The target is the alkaline proteinase inhibitor of Photorhabdus laumondii subsp. laumondii.

Target sequence: SSLVLPHASELKGVWQLSDKHQQCDVLLTDHPLPEGSIWSLNGDNDCLAYMFGEVPAGWRPTPDGLTITDEQGSGLAFFAHEPDGWFARFADGRELMIKPNKTSKKNE

Starting nanobody, numbered sequentially along the chain: QLQLVESGGGLVQAGGSMRLSCAASGSTGNYIMGWHRQAPGKQRELVAAIYYQGTFYDDSVKGRFTISRDNTKNTVYLQMNSLKVEDTAVYYCARYGNGGNSYTYWGQGTQVTVSS

The predicted pose of the binder on its target:
Amino acid sequence: SSLVLPHASELKGVWQLSDKHQQCDVLLTDHPLPEGSIWSLNGDNDCLAYMFGEVPAGWRPTPDGLTITDEQGSGLAFFAHEPDGWFARFADGRELMIKPNKTSKKNE
Amino acid sequence: QLQLVESGGGLVQAGGSMRLSCAASGSTGNYIMGWHRQAPGKQRELVAAIYYQGTFYDDSVKGRFTISRDNTKNTVYLQMNSLKVEDTAVYYCARYGNGGNSYTYWGQGTQVTVSS
Repeated sequence: SSLVLPHASELKGVWQLSDKHQQCDVLLTDHPLPEGSIWSLNGDNDCLAYMFGEVPAGWRPTPDGLTITDEQGSGLAFFAHEPDGWFARFADGRELMIKPNKTSKKNE
Repeated sequence: QLQLVESGGGLVQAGGSMRLSCAASGSTGNYIMGWHRQAPGKQRELVAAIYYQGTFYDDSVKGRFTISRDNTKNTVYLQMNSLKVEDTAVYYCARYGNGGNSYTYWGQGTQVTVSS
């Protein structure tokens, strides 16, 4: 069988978000927001506003990736799962990467 | 340099309860705080995390463990109820990075042993 849409339980946790210049960790929770189609996220609002242009409120699993959203569920960034990481690429040439921060030692 | 010191571990019977504490030498309020554990022969795994009102629990502990914090004491707690032998591990406190301080700090760990 093929993996079509990951469950939130597979992706929840602490993730490291970065660009070329800085990084910050973000907590992807499995607590639903009132919209009902997205889950809450938490983190340093200054860093998140730097990364996304506004403070995000939520996230959801998407096919082959995950999407960071505002409070209404509108996508702010889609991170596609690629062999060497999860990447969001923007029209202005910026690139963000996100990766799980689950352990101090990475899995194989 | 930030220091994180865990306490409260020890030996407990299965079905019992235990509360771990993590005292930080500096601020915890603007950082994600987490508890990890490492059982013998296993990789360290994230058990619970907290940022303000947002919480995360690994599915294996959800409903049994509760993470909390007291920002006036720069202390993070892990209340562990209905303990199982499978919860036996060294438990580590972590303070994750943010935009101002990107480094993740770890405590020395505290042993929790659950006997049948």

Nothing here was measured, and all structures and effects on binding are computed predictions.

## Mutant 1: position 54

Valine in place of the nanobody's Gly54 greatly improved predicted binding, and this mutant became the template for further mutations. The CDR2 glycine had only grazed target Leu27 and Asn42, whereas valine rested against Asn42. Its small branched side chain probably filled unused space, outweighing lost contacts with target Val14 and Gln23.

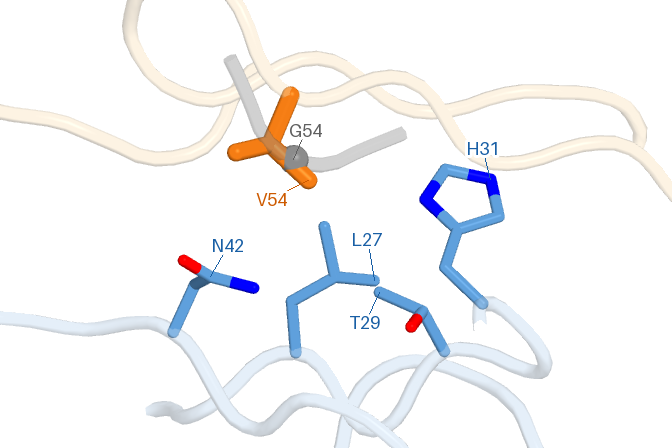
Valine (orange) in place of Gly54 (gray), with target Leu27, Thr29, His31 and Asn42 in blue. Each close-up shows one of several predicted models, with close polar atoms joined by dashes; only those that persist from model to model count as bonds in the text.

## Mutant 2: positions 98, 102 and 104

With isoleucine in place of Asn98, threonine in place of Ser102 and glutamine in place of Thr104, computed binding went down. All three CDR3 positions kept their partners, but the nanobody lost backbone hydrogen bonds to target Lys12, Asp25 and Asp44. The larger side chains may have shifted how it sat.

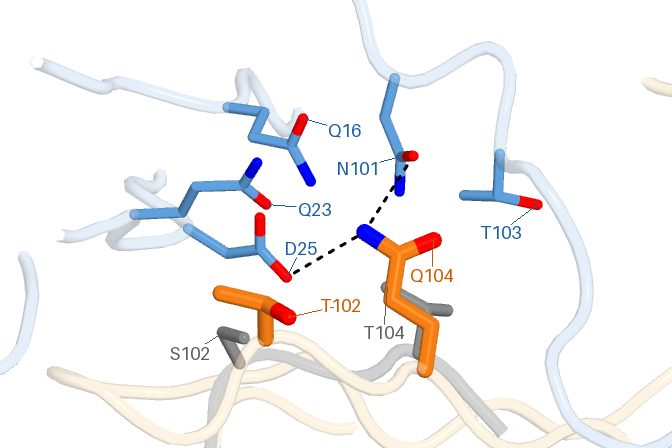
Glutamine in place of Thr104 and threonine in place of Ser102, with target Gln23, Asp25, Asn101 and Thr103.

## Mutant 3: positions 32, 98 and 100

Tyrosine in place of Ile32, isoleucine in place of Asn98 and arginine in place of Gly100 were together predicted to be strongly deleterious. In the template, CDR1's Ile32 lay against the target strand from Asp25 to Leu27. A ring may not fit there, but the mutant could not be placed reliably enough to tell.

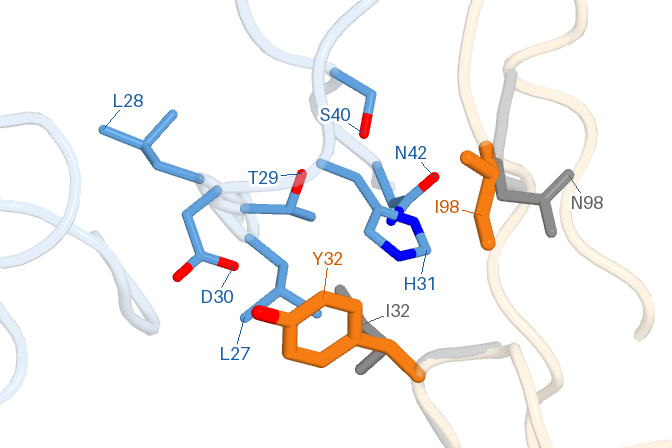
Tyrosine in place of Ile32 and isoleucine in place of Asn98, the template overlaid on the new pose, with target Leu27, His31 and Asn42.

## Mutant 4: positions 32, 54 and 104

Leucine in place of Ile32, leucine in place of Val54 and tyrosine in place of Thr104 sharply reduced predicted binding. The resulting complex was too uncertain to interpret. The old residues had supplied packing against the target's Asp25 strand and Asn42, plus hydrogen bonds to its Asp25 and Asn101, and any of these could have suffered.

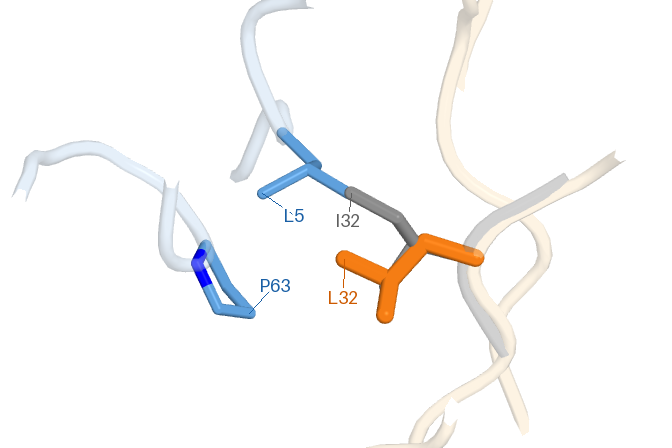
Leucine in place of Ile32, the template overlaid on the new pose, with target Leu5 and Pro63.

## Mutant 5: positions 56, 96 and 102

Glutamine in place of Phe56, asparagine in place of Tyr96 and valine in place of Ser102 left predicted binding essentially unchanged, so the template stayed. The new residues made hydrogen bonds to target Asp30, Asn101 and Gln23, respectively. Meanwhile CDR3 lost backbone bonds to target Asp25 and Asp44, so gains and losses may have cancelled.

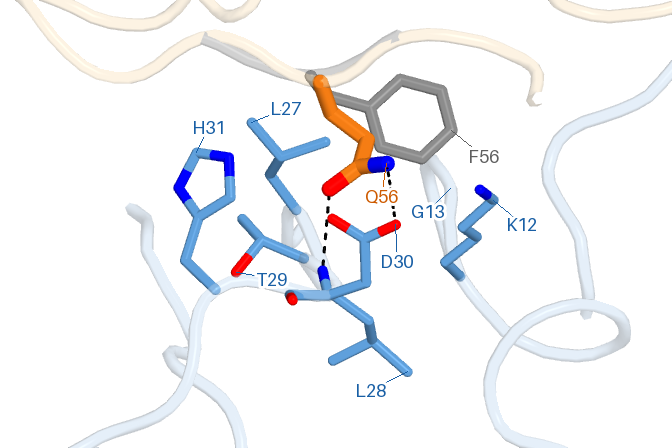
Glutamine in place of Phe56, with target Lys12, Leu27, Thr29 and Asp30.

## Mutant 6: positions 55, 97 and 98

The combination of glutamine in place of Thr55, asparagine in place of Gly97 and tyrosine in place of Asn98 was predicted to be deleterious. The first two kept their backbone hydrogen bonds, and the tyrosine reached target Cys47. However, the nanobody's Ile32 came off target Asp25 and its Gly99 lost a bond to target Asp44, perhaps the price of a bulkier CDR3.

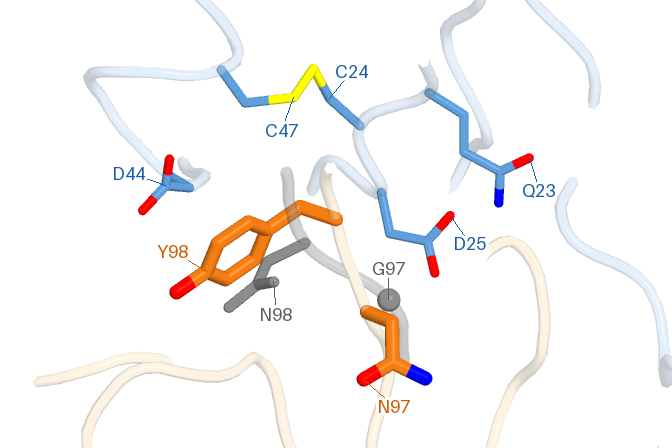
Tyrosine in place of Asn98 and asparagine in place of Gly97, with target Asp25, Asp44 and Cys47.

## Mutant 7: positions 53, 100 and 102

With glycine in place of Gln53, tyrosine in place of Gly100 and proline in place of Ser102, computed binding went up, and all three entered the template. Before and after, position 53 had no stable partner and position 100 only brushed target Asp44. Proline stayed against target Gln23 and added a backbone hydrogen bond to it. Its ring may have steadied CDR3, though no single mutation can be credited.

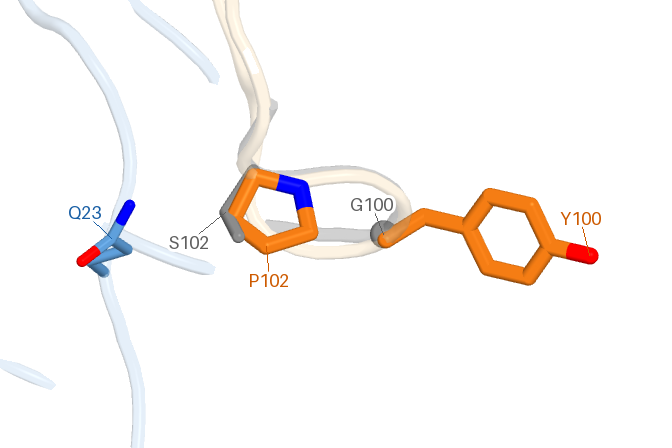
Proline in place of Ser102 and tyrosine in place of Gly100, with target Gln23.

## Mutant 8: positions 51, 52 and 99

Methionine in place of Tyr51, glycine in place of Tyr52 and leucine in place of Gly99 reduced predicted binding slightly. Methionine, having no hydroxyl, gave up hydrogen bonds to the backbone of target Gly43 and Asp44, although its own backbone bonded to target Asn42. Leucine gained packing against target Gln22, Asp46 and Cys47, which apparently did not make up the difference.

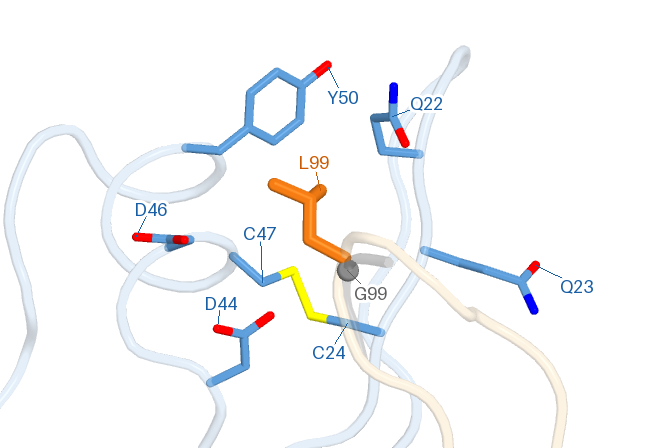
Leucine in place of Gly99, with target Gln22, Asp44, Asp46 and Cys47.

## Mutant 9: positions 54, 96 and 99

Threonine in place of Val54, valine in place of Tyr96 and tyrosine in place of Gly99 sent computed binding far down. Threonine added a hydrogen bond to target Asn42, and the new tyrosine spread over target Gln22, Asp46, Cys47 and Tyr50. But valine fell short of target Val14 and Asn101, and the nanobody's Gly97 lost its backbone pairing with target Asp25. Those central contacts probably mattered more.

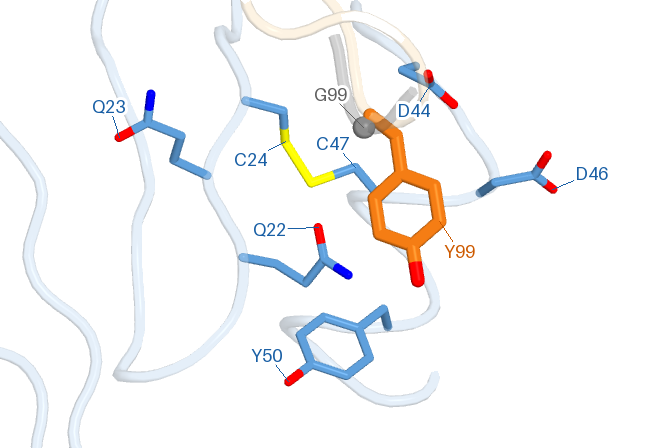
Tyrosine in place of Gly99, with target Gln22, Asp46, Cys47 and Tyr50.

## Mutant 10: positions 32, 51 and 97

Tyrosine in place of Ile32, glutamate in place of Tyr51 and histidine in place of Gly97 were predicted to be highly deleterious as a set. No dependable binding geometry emerged. The nanobody's Ile32 and Gly97 had both sat against target Asp25, so crowding by two rings is plausible but unproven.

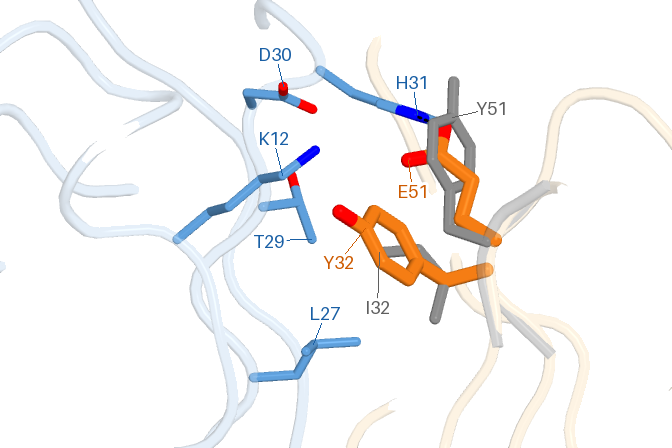
Tyrosine in place of Ile32 and glutamate in place of Tyr51, the template overlaid on the new pose, with target Lys12, Leu27 and Asp30.

## Mutant 11: positions 51, 99 and 102

With leucine in place of Tyr51, tyrosine in place of Gly99 and glutamine in place of Pro102, predicted binding was greatly reduced. Glutamine bonded to target Gln22 and Gln23, but leucine could not keep the hydrogen bonds to target Gly43 and Asp44. As in mutant 9, the new tyrosine reached target Tyr50 while the nanobody's Ile32 left target Leu27 and its Leu46 left target Gly13. Bulk at position 99 may have tilted the nanobody.

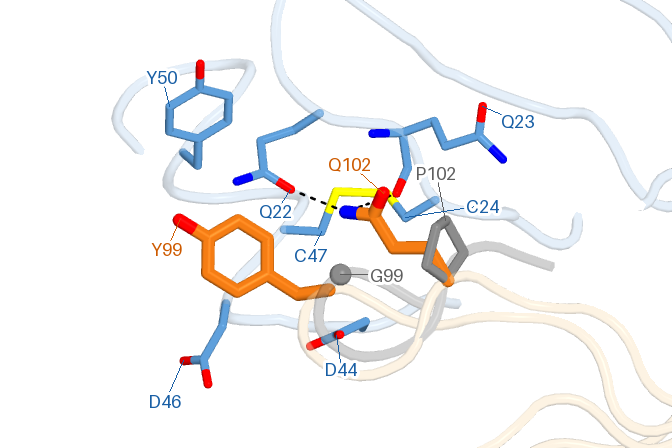
Tyrosine in place of Gly99 and glutamine in place of Pro102, with target Gln22, Gln23, Cys47 and Tyr50.

## Mutant 12: positions 51, 56 and 99

Aspartate in place of Tyr51, valine in place of Phe56 and serine in place of Gly99 improved predicted binding, giving a new template. Aspartate traded the bonds to target Gly43 and Asp44 for one to Asn42, whose amide suits a carboxylate. Valine stayed against target Lys12 and Leu27 and exchanged Gly13 for Thr29. Serine kept the backbone bond to target Asp44 and added another through its hydroxyl. Compact side chains seemed to fit well, though their separate contributions are unknown.

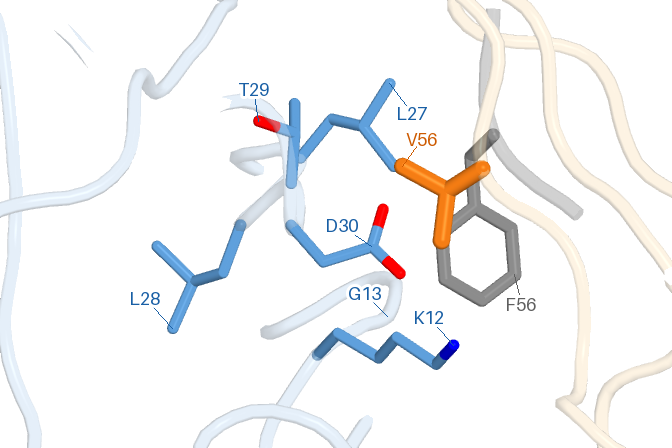
Valine in place of Phe56, with target Lys12, Gly13, Leu27 and Thr29.

## Mutant 13: positions 51, 99 and 102

With methionine in place of Asp51, arginine in place of Ser99 and threonine in place of Pro102, computed binding went down steeply. Methionine bonded to target Asn42 only through its backbone, while threonine stayed on target Gln23. Arginine formed no salt bridge with the nearby aspartates, reaching instead to target Gln22, Cys47 and Tyr50. Both of serine's bonds to target Asp44 disappeared, a likely part of the cost.

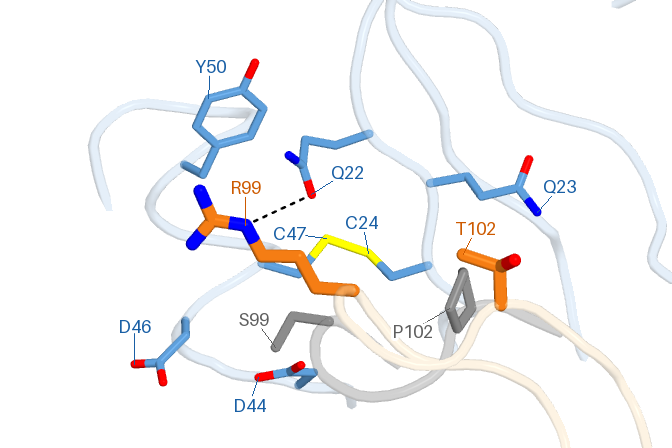
Arginine in place of Ser99 and threonine in place of Pro102, with target Gln22, Gln23, Asp44 and Tyr50.

## Mutant 14: positions 51, 54 and 56

Threonine in place of Asp51, glutamine in place of Val54 and isoleucine in place of Val56 were predicted to be severely deleterious. Threonine made no hydrogen bond to target Asn42, and glutamine left that residue for target Thr29, His31 and Ser40. Isoleucine exchanged target Lys12 for Gly13. A looser CDR2 fit around Asn42 may have contributed, as may the lost bond between the nanobody's Thr104 and target Asp25.

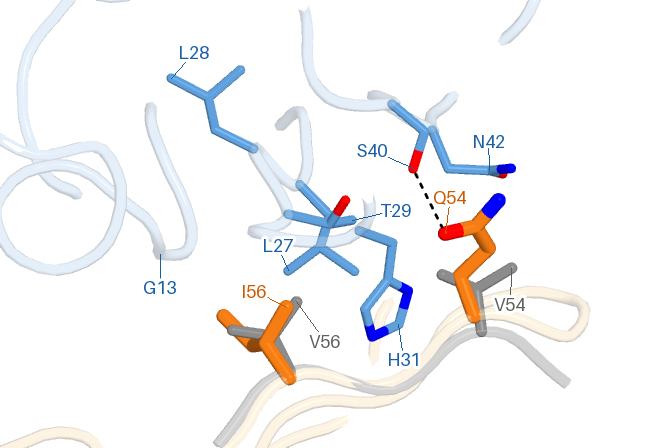
Isoleucine in place of Val56 and glutamine in place of Val54, with target Leu27, Thr29, His31, Ser40 and Asn42.

## Mutant 15: positions 51, 54 and 99

Tyrosine in place of Asp51, glycine in place of Val54 and arginine in place of Ser99 reduced predicted binding by a wide margin. The first two restored starting residues, removing a hydrogen bond and valine's packing at target Asn42. Arginine again stretched to target Tyr50 and lacked serine's side-chain bond to target Asp44. Mutant 1 suggests that losing valine was partly responsible.

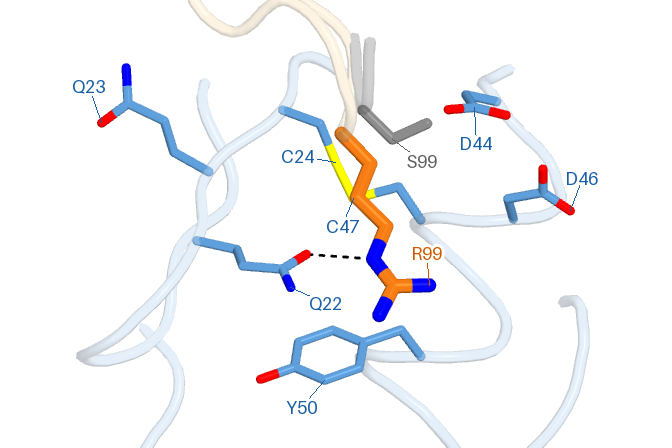
Arginine in place of Ser99, with target Gln22, Asp44, Cys47 and Tyr50.

## The final design and what the predictions favored

Mutant 12 was the best overall, with a confidently modelled interface and predicted binding far above the start. It carried Val54 from mutant 1, Gly53, Tyr100 and Pro102 from mutant 7, and its own Asp51, Val56 and Ser99.

Final sequence: QLQLVESGGGLVQAGGSMRLSCAASGSTGNYIMGWHRQAPGKQRELVAAIDYGVTVYDDSVKGRFTISRDNTKNTVYLQMNSLKVEDTAVYYCARYGNSYNPYTYWGQGTQVTVSS

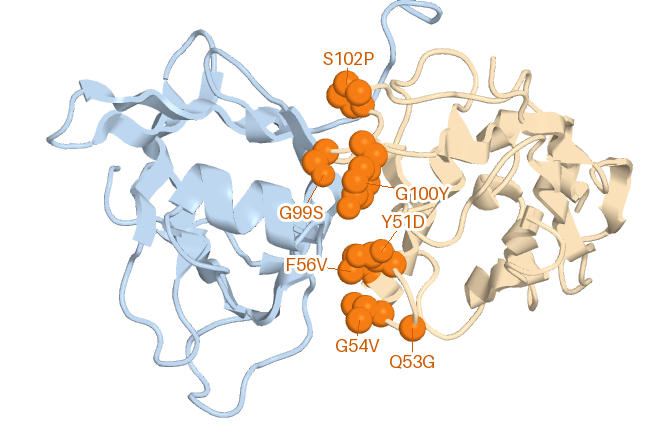
The final complex, with the target pale blue, the nanobody pale orange and side chains that differ from the start as orange spheres.

The predictions favored a close fit along the target strand from Gln23 to Leu27. The nanobody supplied this with branched, hydrophobic Ile32, aromatic Tyr96, the backbones of Gly97 and Pro102, and the hydroxyl of Thr104. Its framework residues Asp59 and Lys62 added salt bridges to target Lys12 and Asp30, respectively, though neither was varied.

In CDR2 they favored compact side chains: valine at 54 against target Asn42, the only mutation tested alone, a short hydrogen-bond acceptor at 51 for the same partner, and a small hydrophobic residue at 56 over target Leu27. At position 99 they favored serine or glycine, bonded to target Asp44.

They disfavored replacing the nanobody's Ile32 or Val54, or adding bulk at positions 97 to 99, although that evidence came from combined mutations. Reaching toward target Cys47 and Tyr50 repeatedly added contacts, yet predicted binding went down in every mutant that did so.